# Nanobody against a bacterial SnoaL-like domain: mutation notes

The most distinctive residue of this site is an arginine, a positive charge among many aromatic rings. The target is a SnoaL-like domain-containing protein from Bacteria, and the binder is a nanobody of 120 residues. All structures and outcomes here were computed, with binding judged from modelled complexes and never measured.

Target sequence: MTKQEFKAMLDTLAADWEQKKYDHAASFFAVDVKYGDPIRYQFTSRPELLAFFRNDEGYDQRTVWHTVLFDQELQIGVVEYTYEGTHRYHGMVLIRISGKEITHWREYQHISPLAWEEFVGVTKF

Starting nanobody: QVQLQESGGGLVQAGGSLRLSCAASGSTSSIFAMDWDRQAPGKQRELVATILDDGITFYADSVKGRFTISRDNAKNTVYLQMNSLKPEDTAVYYCNAEVFPTALGGINYWGQGTQVTVSS

Here is the predicted structure of the unmutated complex.
Amino acid sequence: MTKQEFKAMLDTLAADWEQKKYDHAASFFAVDVKYGDPIRYQFTSRPELLAFFRNDEGYDQRTVWHTVLFDQELQIGVVEYTYEGTHRYHGMVLIRISGKEITHWREYQHISPLAWEEFVGVTKF
Amino acid sequence: QVQLQESGGGLVQAGGSLRLSCAASGSTSSIFAMDWDRQAPGKQRELVATILDDGITFYADSVKGRFTISRDNAKNTVYLQMNSLKPEDTAVYYCNAEVFPTALGGINYWGQGTQVTVSS
């Protein structure tokens, strides 16, 4: 996967979720995907991940990708994001790709009422 | 897989106090945040107070200094102590629990709500 393909996939994922196209969003993930947050949750298959996606309550919600880094040799991405929904989160995702599919998705996030620019503050670049 | 049970609503005179309770049960280890929200007739639901899994709290400006959110020691029960109540605090109060936070969204569970009515 190229960096441009990686960014396009991320944009499609955010749009799919916002439009409740959960089957299409789940199709970007390997059947044996490892998806989670180190402490709170871990999903270990596409069917499990799709079931989680379908539990969406249908809020007005959106995700904005900020920093998008992708190493084409390693097929590893690092992405900073803001999610807006019931709460605002800012976070970071480490993503591994094999072929056209996400095999690993590990994230860290923090609830904050601050806008992204204020949240990152003096570390903005 | 999270169930929320609210209690403690009722009728109270202006200047009075109430304490709301929200007991969470089920898969509570995945809870990231718990809230109290309120909705007055004909108005949008608004966030009143939040408590995070690390104990950090947030309040709407309209309730700061009057309302206090707290949690009972990992029992996943939150309270809203409401002091100096005003008629404009009249609303249905909802408990919310957010679980599984992710860049693509989280799952929110809502209680049925409890009515608070503040008479002048």

Numbering is sequential along each chain, not an antibody scheme. The arginine is the target's Arg40. In the starting model, the binder's Asp53 (CDR2) formed a salt bridge with it, while Phe32 (CDR1) rested on Arg40, Tyr89 and Ile111. CDR3 supplied most of the remaining contacts. Its Leu104 sat among the target's Leu13, Trp17, Phe53 and Trp65, and the residues before it ran past Tyr35, Tyr41, Phe52 and Glu107. The starting design was the first baseline.

## 1. Phenylalanine 100 to glutamine, alanine 103 to glycine

This candidate carried two CDR3 mutations, and it ranked far worse than the baseline, which stayed in place. Phe100 had packed against the target's Tyr41, Phe43 and Phe52. Ala103 had made backbone hydrogen bonds to Thr63 and Glu107 and touched Trp65 and Tyr81. The model found no dependable placement for the new version. Polar glutamine probably suited the aromatic surroundings of position 100 poorly, but the pair cannot be separated.

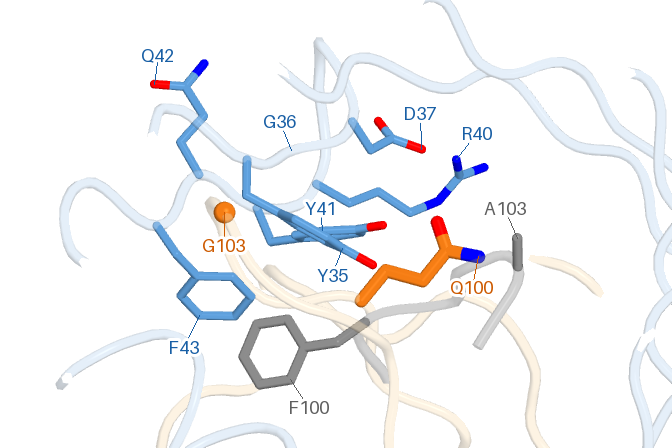
Binder mutations F100Q and A103G laid onto the earlier pose, with old side chains in gray, new ones in orange and target residues, including Arg40, Tyr41 and Phe43, in blue. Here and below, any dashes link polar atoms that lie close in one sampled model; the text follows the consensus of the predictions, so the two can differ.

## 2. Proline 101 to isoleucine, threonine 102 to aspartate

With these neighbouring CDR3 mutations, the candidate came out far behind in the prediction, and the baseline was kept. Pro101 had packed against the target's Arg40, Tyr41, Tyr89 and Gln109, with backbone hydrogen bonds to Tyr41 and Gln109. Thr102 had hydrogen-bonded to Tyr35 and Glu107 and touched Phe52. None of this could be traced reliably afterwards. Aspartate would bring a negative charge close to the target's Glu107, a likely source of repulsion, though isoleucine may have contributed.

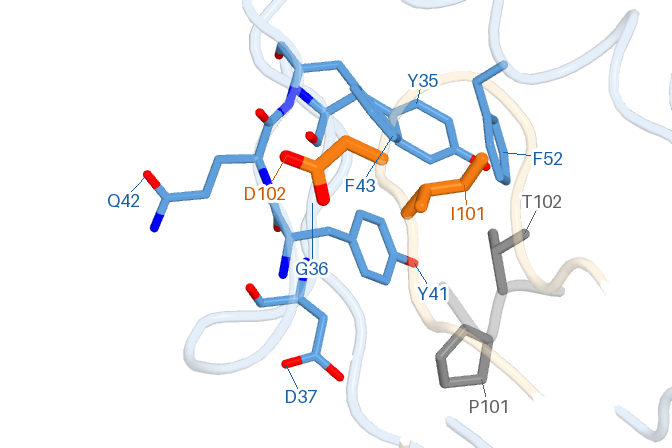
Binder mutations P101I and T102D laid onto the earlier pose, near target residues Tyr35, Tyr41, Phe43 and Phe52.

## 3. Proline 101 to leucine, threonine 102 to isoleucine

Here the same two positions both received greasy side chains. The candidate ranked far lower than the baseline, which did not change. The contacts at stake were again those of Pro101 with Arg40, Tyr41, Tyr89 and Gln109, and those of Thr102 with Tyr35, Glu107 and Phe52. No trustworthy interface replaced them. Isoleucine has no hydroxyl with which to hydrogen-bond to Tyr35 or Glu107, which may have hurt, but the share due to leucine is unknown.

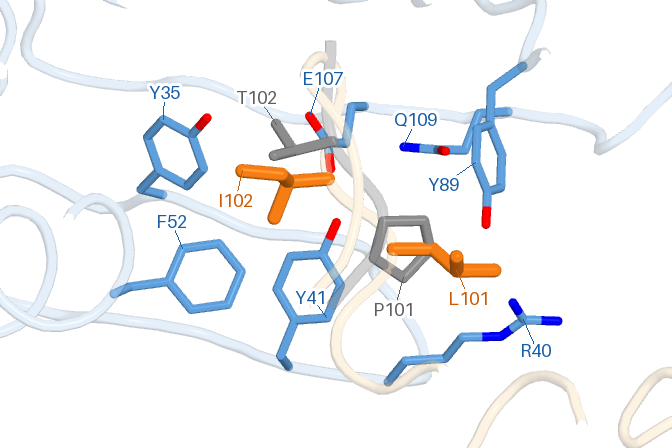
Binder mutations P101L and T102I, with target residues Tyr35, Arg40, Phe52, Tyr89 and Glu107 drawn.

## 4. Phenylalanine 32 to leucine, phenylalanine 100 to asparagine

This candidate replaced two aromatic residues, one in CDR1 and one in CDR3. It was predicted to bind far worse, so the baseline remained. Phe32 had rested on the target's Arg40, Tyr89 and Ile111, and Phe100 on Tyr41, Phe43 and Phe52. The model could no longer place the binder with any certainty. Losing two aromatic rings from a site rich in them is a plausible cause, but this candidate alone does not show which loss mattered more.

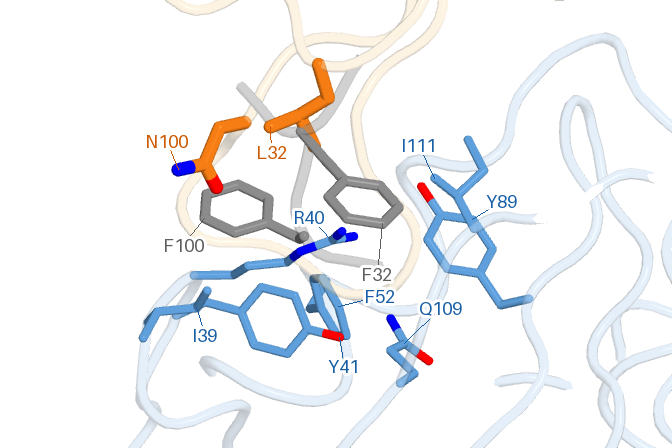
Binder mutations F32L and F100N, with target residues Arg40, Tyr41, Phe52, Tyr89 and Ile111 drawn.

## 5. Phenylalanine 32 to threonine, threonine 102 to valine

One mutation put a small polar residue in CDR1, and the other took a hydroxyl out of CDR3. The candidate ranked far worse, and the baseline carried on. Phe32's packing against the target's Arg40, Tyr89 and Ile111 was put at risk, as were Thr102's hydrogen bonds to Tyr35 and Glu107. The resulting pose was too uncertain to read. Valine is close to threonine in size but cannot make those hydrogen bonds, so lost polarity may have counted, alongside the lost ring at position 32.

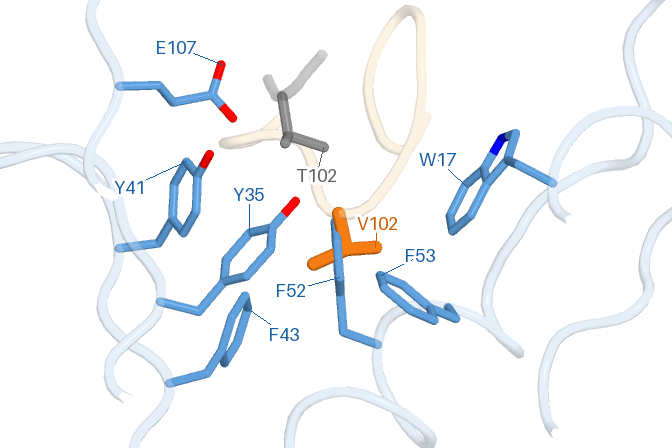
Binder mutation T102V laid onto the earlier pose, near target residues Tyr35, Tyr41, Phe52 and Glu107.

## 6. Phenylalanine 32 to tryptophan, aspartate 53 to alanine, phenylalanine 100 to glutamate

This candidate combined three mutations, one in each CDR. It came out far behind the baseline, which was retained. Before, Phe32 had touched Arg40, Tyr89 and Ile111, Asp53 had held its salt bridge with Arg40, and Phe100 had packed against Tyr41, Phe43 and Phe52. No reliable arrangement emerged for the new side chains. Alanine cannot pair with the charge of Arg40, which may be part of the reason, but the three effects remain tangled.

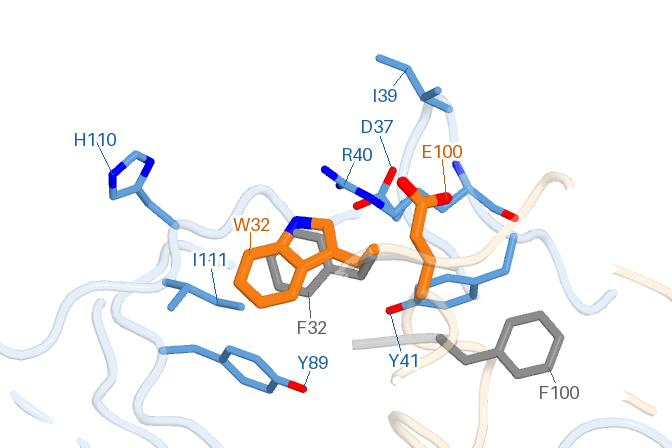
Binder mutations F32W and F100E laid onto the earlier pose, near target residues Arg40, Tyr41, Tyr89 and Ile111.

## 7. Threonine 102 to serine

This single CDR3 mutation trimmed the side chain but kept its hydroxyl. The candidate ranked better and became the new baseline. Like Thr102 before it, Ser102 hydrogen-bonded to the target's Tyr35 and Glu107 and touched Phe52. It also packed against Tyr35 and gained a backbone hydrogen bond to Tyr89. The smaller side chain probably fitted more easily while keeping the polar group that this spot uses.

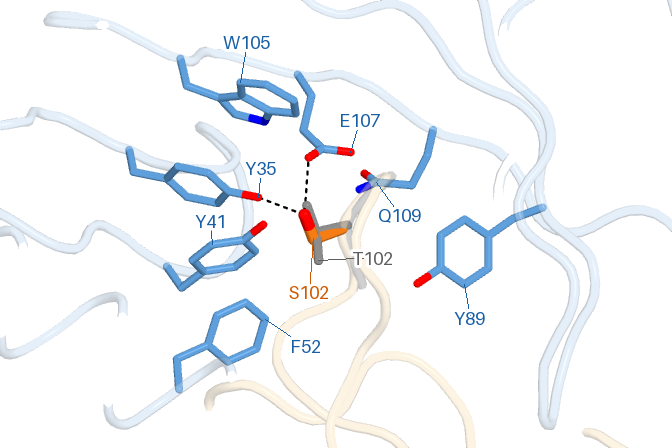
Binder mutation T102S, with target residues Tyr35, Phe52, Tyr89 and Glu107 drawn.

## 8. Alanine 103 to lysine

A long, charged side chain took the place of a small one in CDR3. The candidate ranked far lower, leaving the serine 102 baseline in force. Ala103 had made backbone hydrogen bonds to the target's Thr63 and Glu107 while lying against Trp65 and Tyr81. With lysine, the prediction gave no believable pose. The likeliest reason is size: lysine is much bulkier than alanine at a closely packed position.

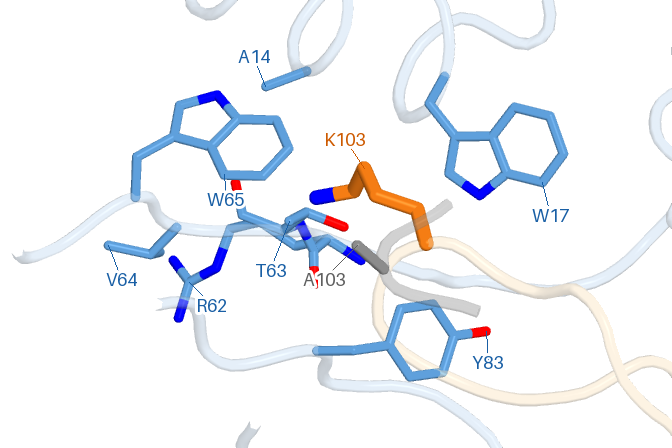
Binder mutation A103K laid onto the earlier pose, near target residues Trp17, Thr63, Trp65 and Tyr83.

## 9. Leucine 52 to lysine

This CDR2 mutation swapped a greasy side chain for a charged one. The candidate ranked worse than the baseline, which was unchanged. Leu52 had packed against the target's Ile111. Lys52 kept that contact and added a hydrogen bond to His110, and the binder's Leu104 and Trp110 also picked up contacts. The contact list therefore does not explain the drop. One possibility is that a charge is less at home than leucine beside Ile111.

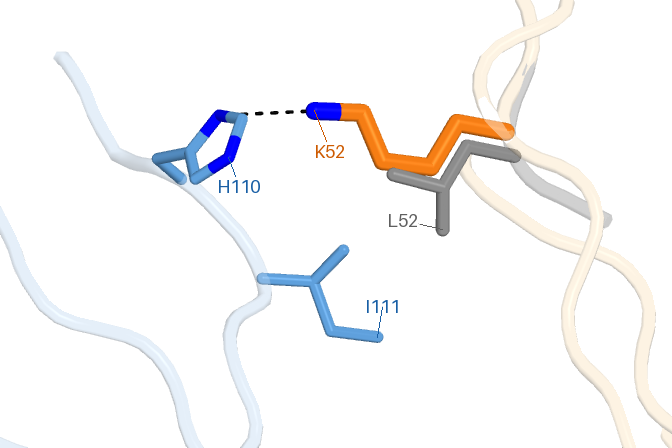
Binder mutation L52K, with target residues His110 and Ile111 drawn.

## 10. Serine 102 to aspartate

Here aspartate was tested at position 102 on its own. The candidate came out far behind in the prediction, and serine stayed in the baseline. Ser102 had hydrogen-bonded to the target's Tyr35 and Glu107, packed against Tyr35 and Phe52, and made a backbone hydrogen bond to Tyr89. Aspartate left no pose worth trusting. Its negative charge probably clashed with that of Glu107, and this time no second mutation clouded the result.

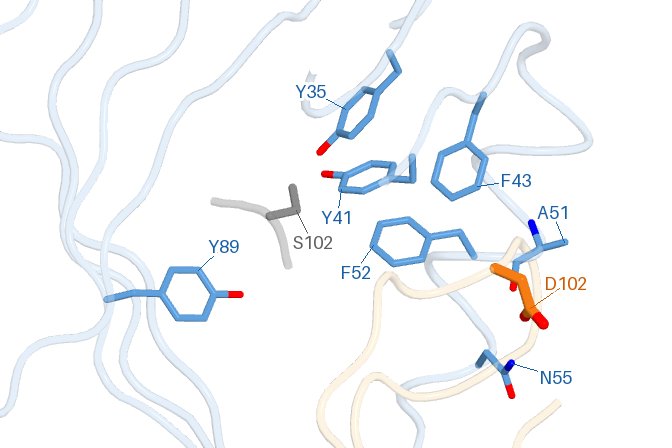
Binder mutation S102D laid onto the earlier pose, near target residues Tyr35, Tyr41, Phe52 and Tyr89.

## 11. Glutamate 98 to lysine

This mutation reversed a charge at the start of CDR3. The candidate ranked lower than the baseline, which held its place. Glu98 had both hydrogen-bonded to the target's His87 and packed against it. Lys98 still lay against His87, but the hydrogen bond was gone. That loss is a reasonable explanation for the lower rank.

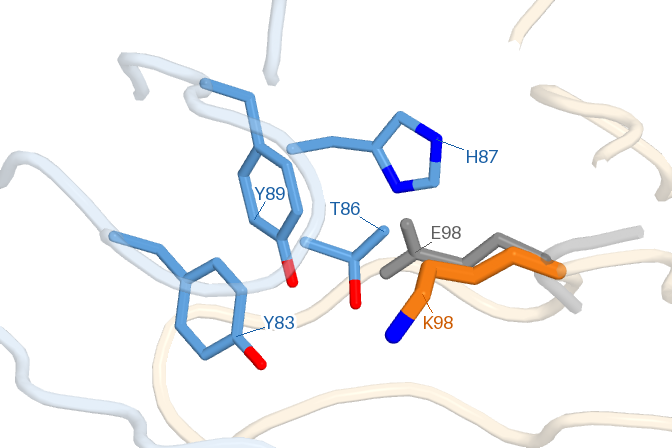
Binder mutation E98K, with target residues Tyr83, Thr86, His87 and Tyr89 drawn.

## 12. Phenylalanine 100 to asparagine, serine 102 to threonine

One mutation was new to this baseline, and the other restored the original threonine. The candidate ranked worse, so neither was carried forward. Asn100 still touched the target's Tyr41 and Phe52 but lost Phe43, as might be expected of a smaller, polar side chain. Thr102 kept every contact listed for Ser102. Elsewhere, the binder's Pro101 lost Tyr41 and Leu104 lost a backbone hydrogen bond to Trp17.

This sequence was the starting design with asparagine 100 alone, and it kept a readable pose. Adding leucine 32 in candidate 4 had removed that pose, which points to Phe32 as important.

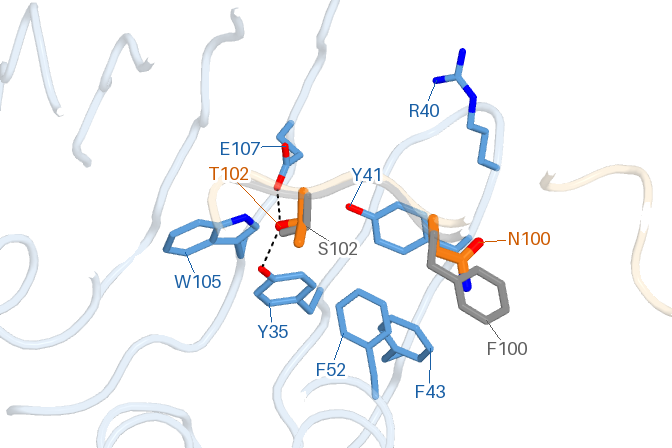
Binder mutations F100N and S102T, with target residues Tyr35, Tyr41, Phe43, Phe52 and Glu107 drawn.

## 13. Glycine 106 to arginine

This CDR3 mutation gave a long, charged side chain to a position that had none. The candidate came out ahead and became the baseline. Gly106 had made only slight contact with the target's Phe52, Tyr59, Tyr83 and Tyr89. Arg106 packed against Tyr83 and hydrogen-bonded to Thr86, while the binder's Asn108 gave up its own contacts with Thr86. The longer side chain probably helped by reaching partners that glycine could not.

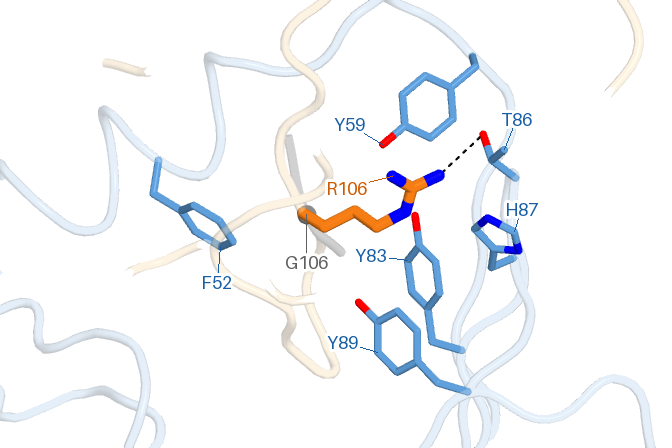
Binder mutation G106R, with target residues Tyr59, Tyr83, Thr86 and Tyr89 drawn.

## 14. Glycine 105 to tyrosine

The neighbouring glycine received a large aromatic side chain. The candidate ranked far worse, and the arginine 106 baseline stood. Gly105 had contributed a backbone hydrogen bond to the target's Tyr89. With tyrosine, the model lost any clear idea of how the loop sat. Bulk is the probable problem, since glycine had needed no room for a side chain.

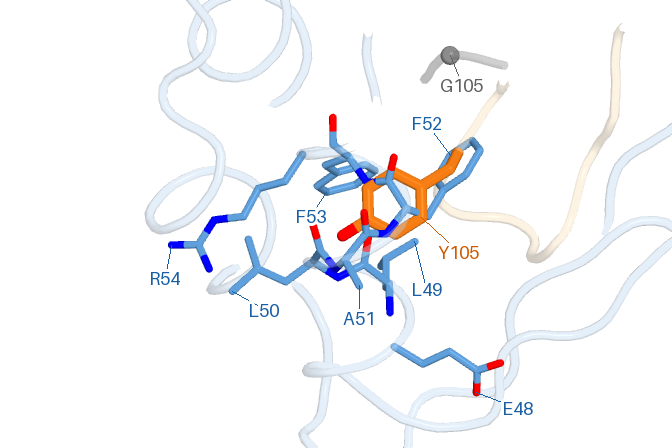
Binder mutation G105Y laid onto the earlier pose, near target residues Leu49, Phe52, Phe53 and Arg54.

## 15. Serine 30 to isoleucine, phenylalanine 100 to valine, isoleucine 107 to asparagine

This candidate changed one CDR1 and two CDR3 residues. It ranked far better and became the new baseline. Ser30 had scarcely met the target's Arg40, whereas Ile30 packed against it and made a backbone hydrogen bond to it. Val100 exchanged Phe43 and Phe52 for Arg40, Tyr89 and Gln109, keeping Tyr41. Asn107 kept Phe52 but lost Asn55.

Unmutated binder residues moved too: Ile31 gained a backbone hydrogen bond to Arg40, Asp37 a hydrogen bond to Tyr59, and Arg45 a salt bridge with Glu57. Glu98 lost its hydrogen bond to His87, and Pro101 lost Arg40 and Tyr41. Smaller valine may have let the loop resettle, but no single mutation can take the credit.

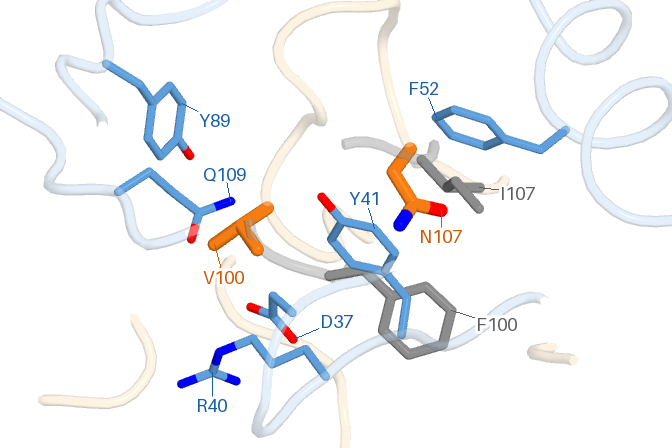
Binder mutations F100V and I107N, with the old binder laid onto the new pose and target residues Arg40, Tyr41, Phe52, Tyr89 and Gln109 drawn.

## 16. Isoleucine 30 to glutamine, alanine 33 to valine

Both mutations fell in CDR1. The candidate ranked higher than the baseline and replaced it. Gln30 kept the backbone hydrogen bond to the target's Arg40 and the packing against it, and its side chain added a hydrogen bond to Arg40's backbone. Val33 made only faint contact with His87, Tyr89 and Ile111, where Ala33 had no steady partner. The binder's Glu98 also came to rest on Tyr89. Glutamine's polar side chain offers a plausible reason, though valine's share is unresolved.

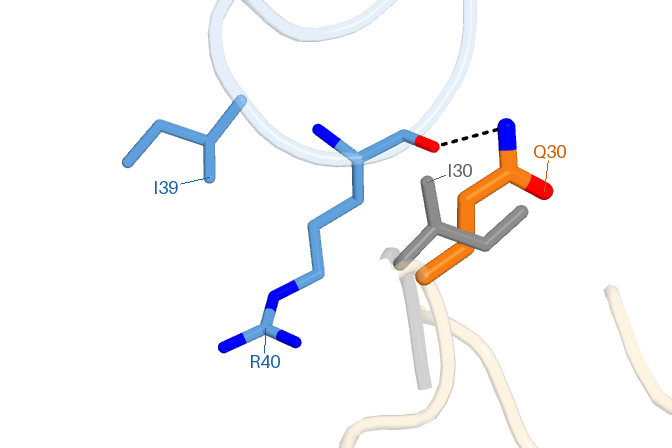
Binder mutation I30Q, with target residues Ile39 and Arg40 drawn.

## The overall best

The last candidate was the best overall, and it ranked far better than the starting design. It differed at six positions: Gln30, Val33, Val100, Ser102, Arg106 and Asn107. In its confident predicted interface, Arg106 formed a salt bridge with the target's Asp56 and hydrogen-bonded to the backbone of Tyr59.

Final nanobody: QVQLQESGGGLVQAGGSLRLSCAASGSTSQIFVMDWDRQAPGKQRELVATILDDGITFYADSVKGRFTISRDNAKNTVYLQMNSLKPEDTAVYYCNAEVVPSALGRNNYWGQGTQVTVSS

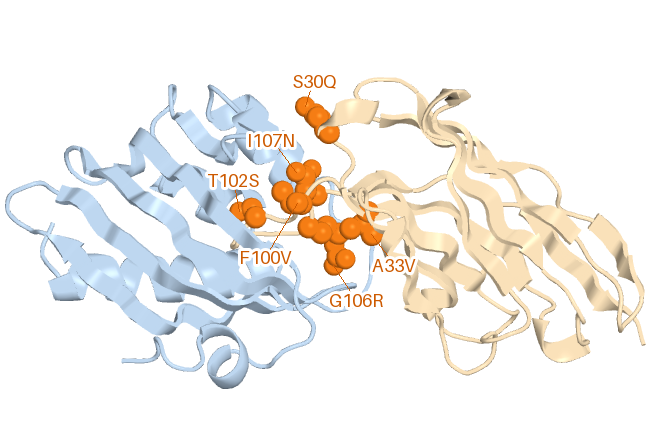
The whole final complex, with the target in pale blue, the binder in pale orange and the side chains that differ from the start as orange spheres.

## What this target wants from a binder

Around the target's Arg40, the predictions favored an acid at binder position 53, an aromatic ring at 32 and a polar glutamine at 30. Every replacement of Phe32 ranked far worse, but always alongside other mutations, and Asp53 was tested only within a triple.

Position 102 gave the clearest lesson. A small side chain with a hydroxyl was favored beside Tyr35 and Glu107, serine above threonine. Aspartate failed even alone, and valine and isoleucine failed in combinations. Alanine at 103 and glycine at 105 appeared to need their small size, since lysine and tyrosine respectively were heavily penalized. Proline 101 was best left alone, although its two replacements were never tested separately.

At position 100, valine belonged to the best design, while polar or acidic replacements appeared only in candidates that ranked lower. Leucine was preferred to lysine at 52, beside Ile111, and glutamate to lysine at 98, near His87 and Tyr89. At 106, a long, positively charged arginine was favored, with the acidic Asp56 within its reach in the final model.

Overall, the predictions favored compact CDR3 residues against the aromatic surface, charges only where an opposite charge or a polar partner waits, and no added acid near Glu107.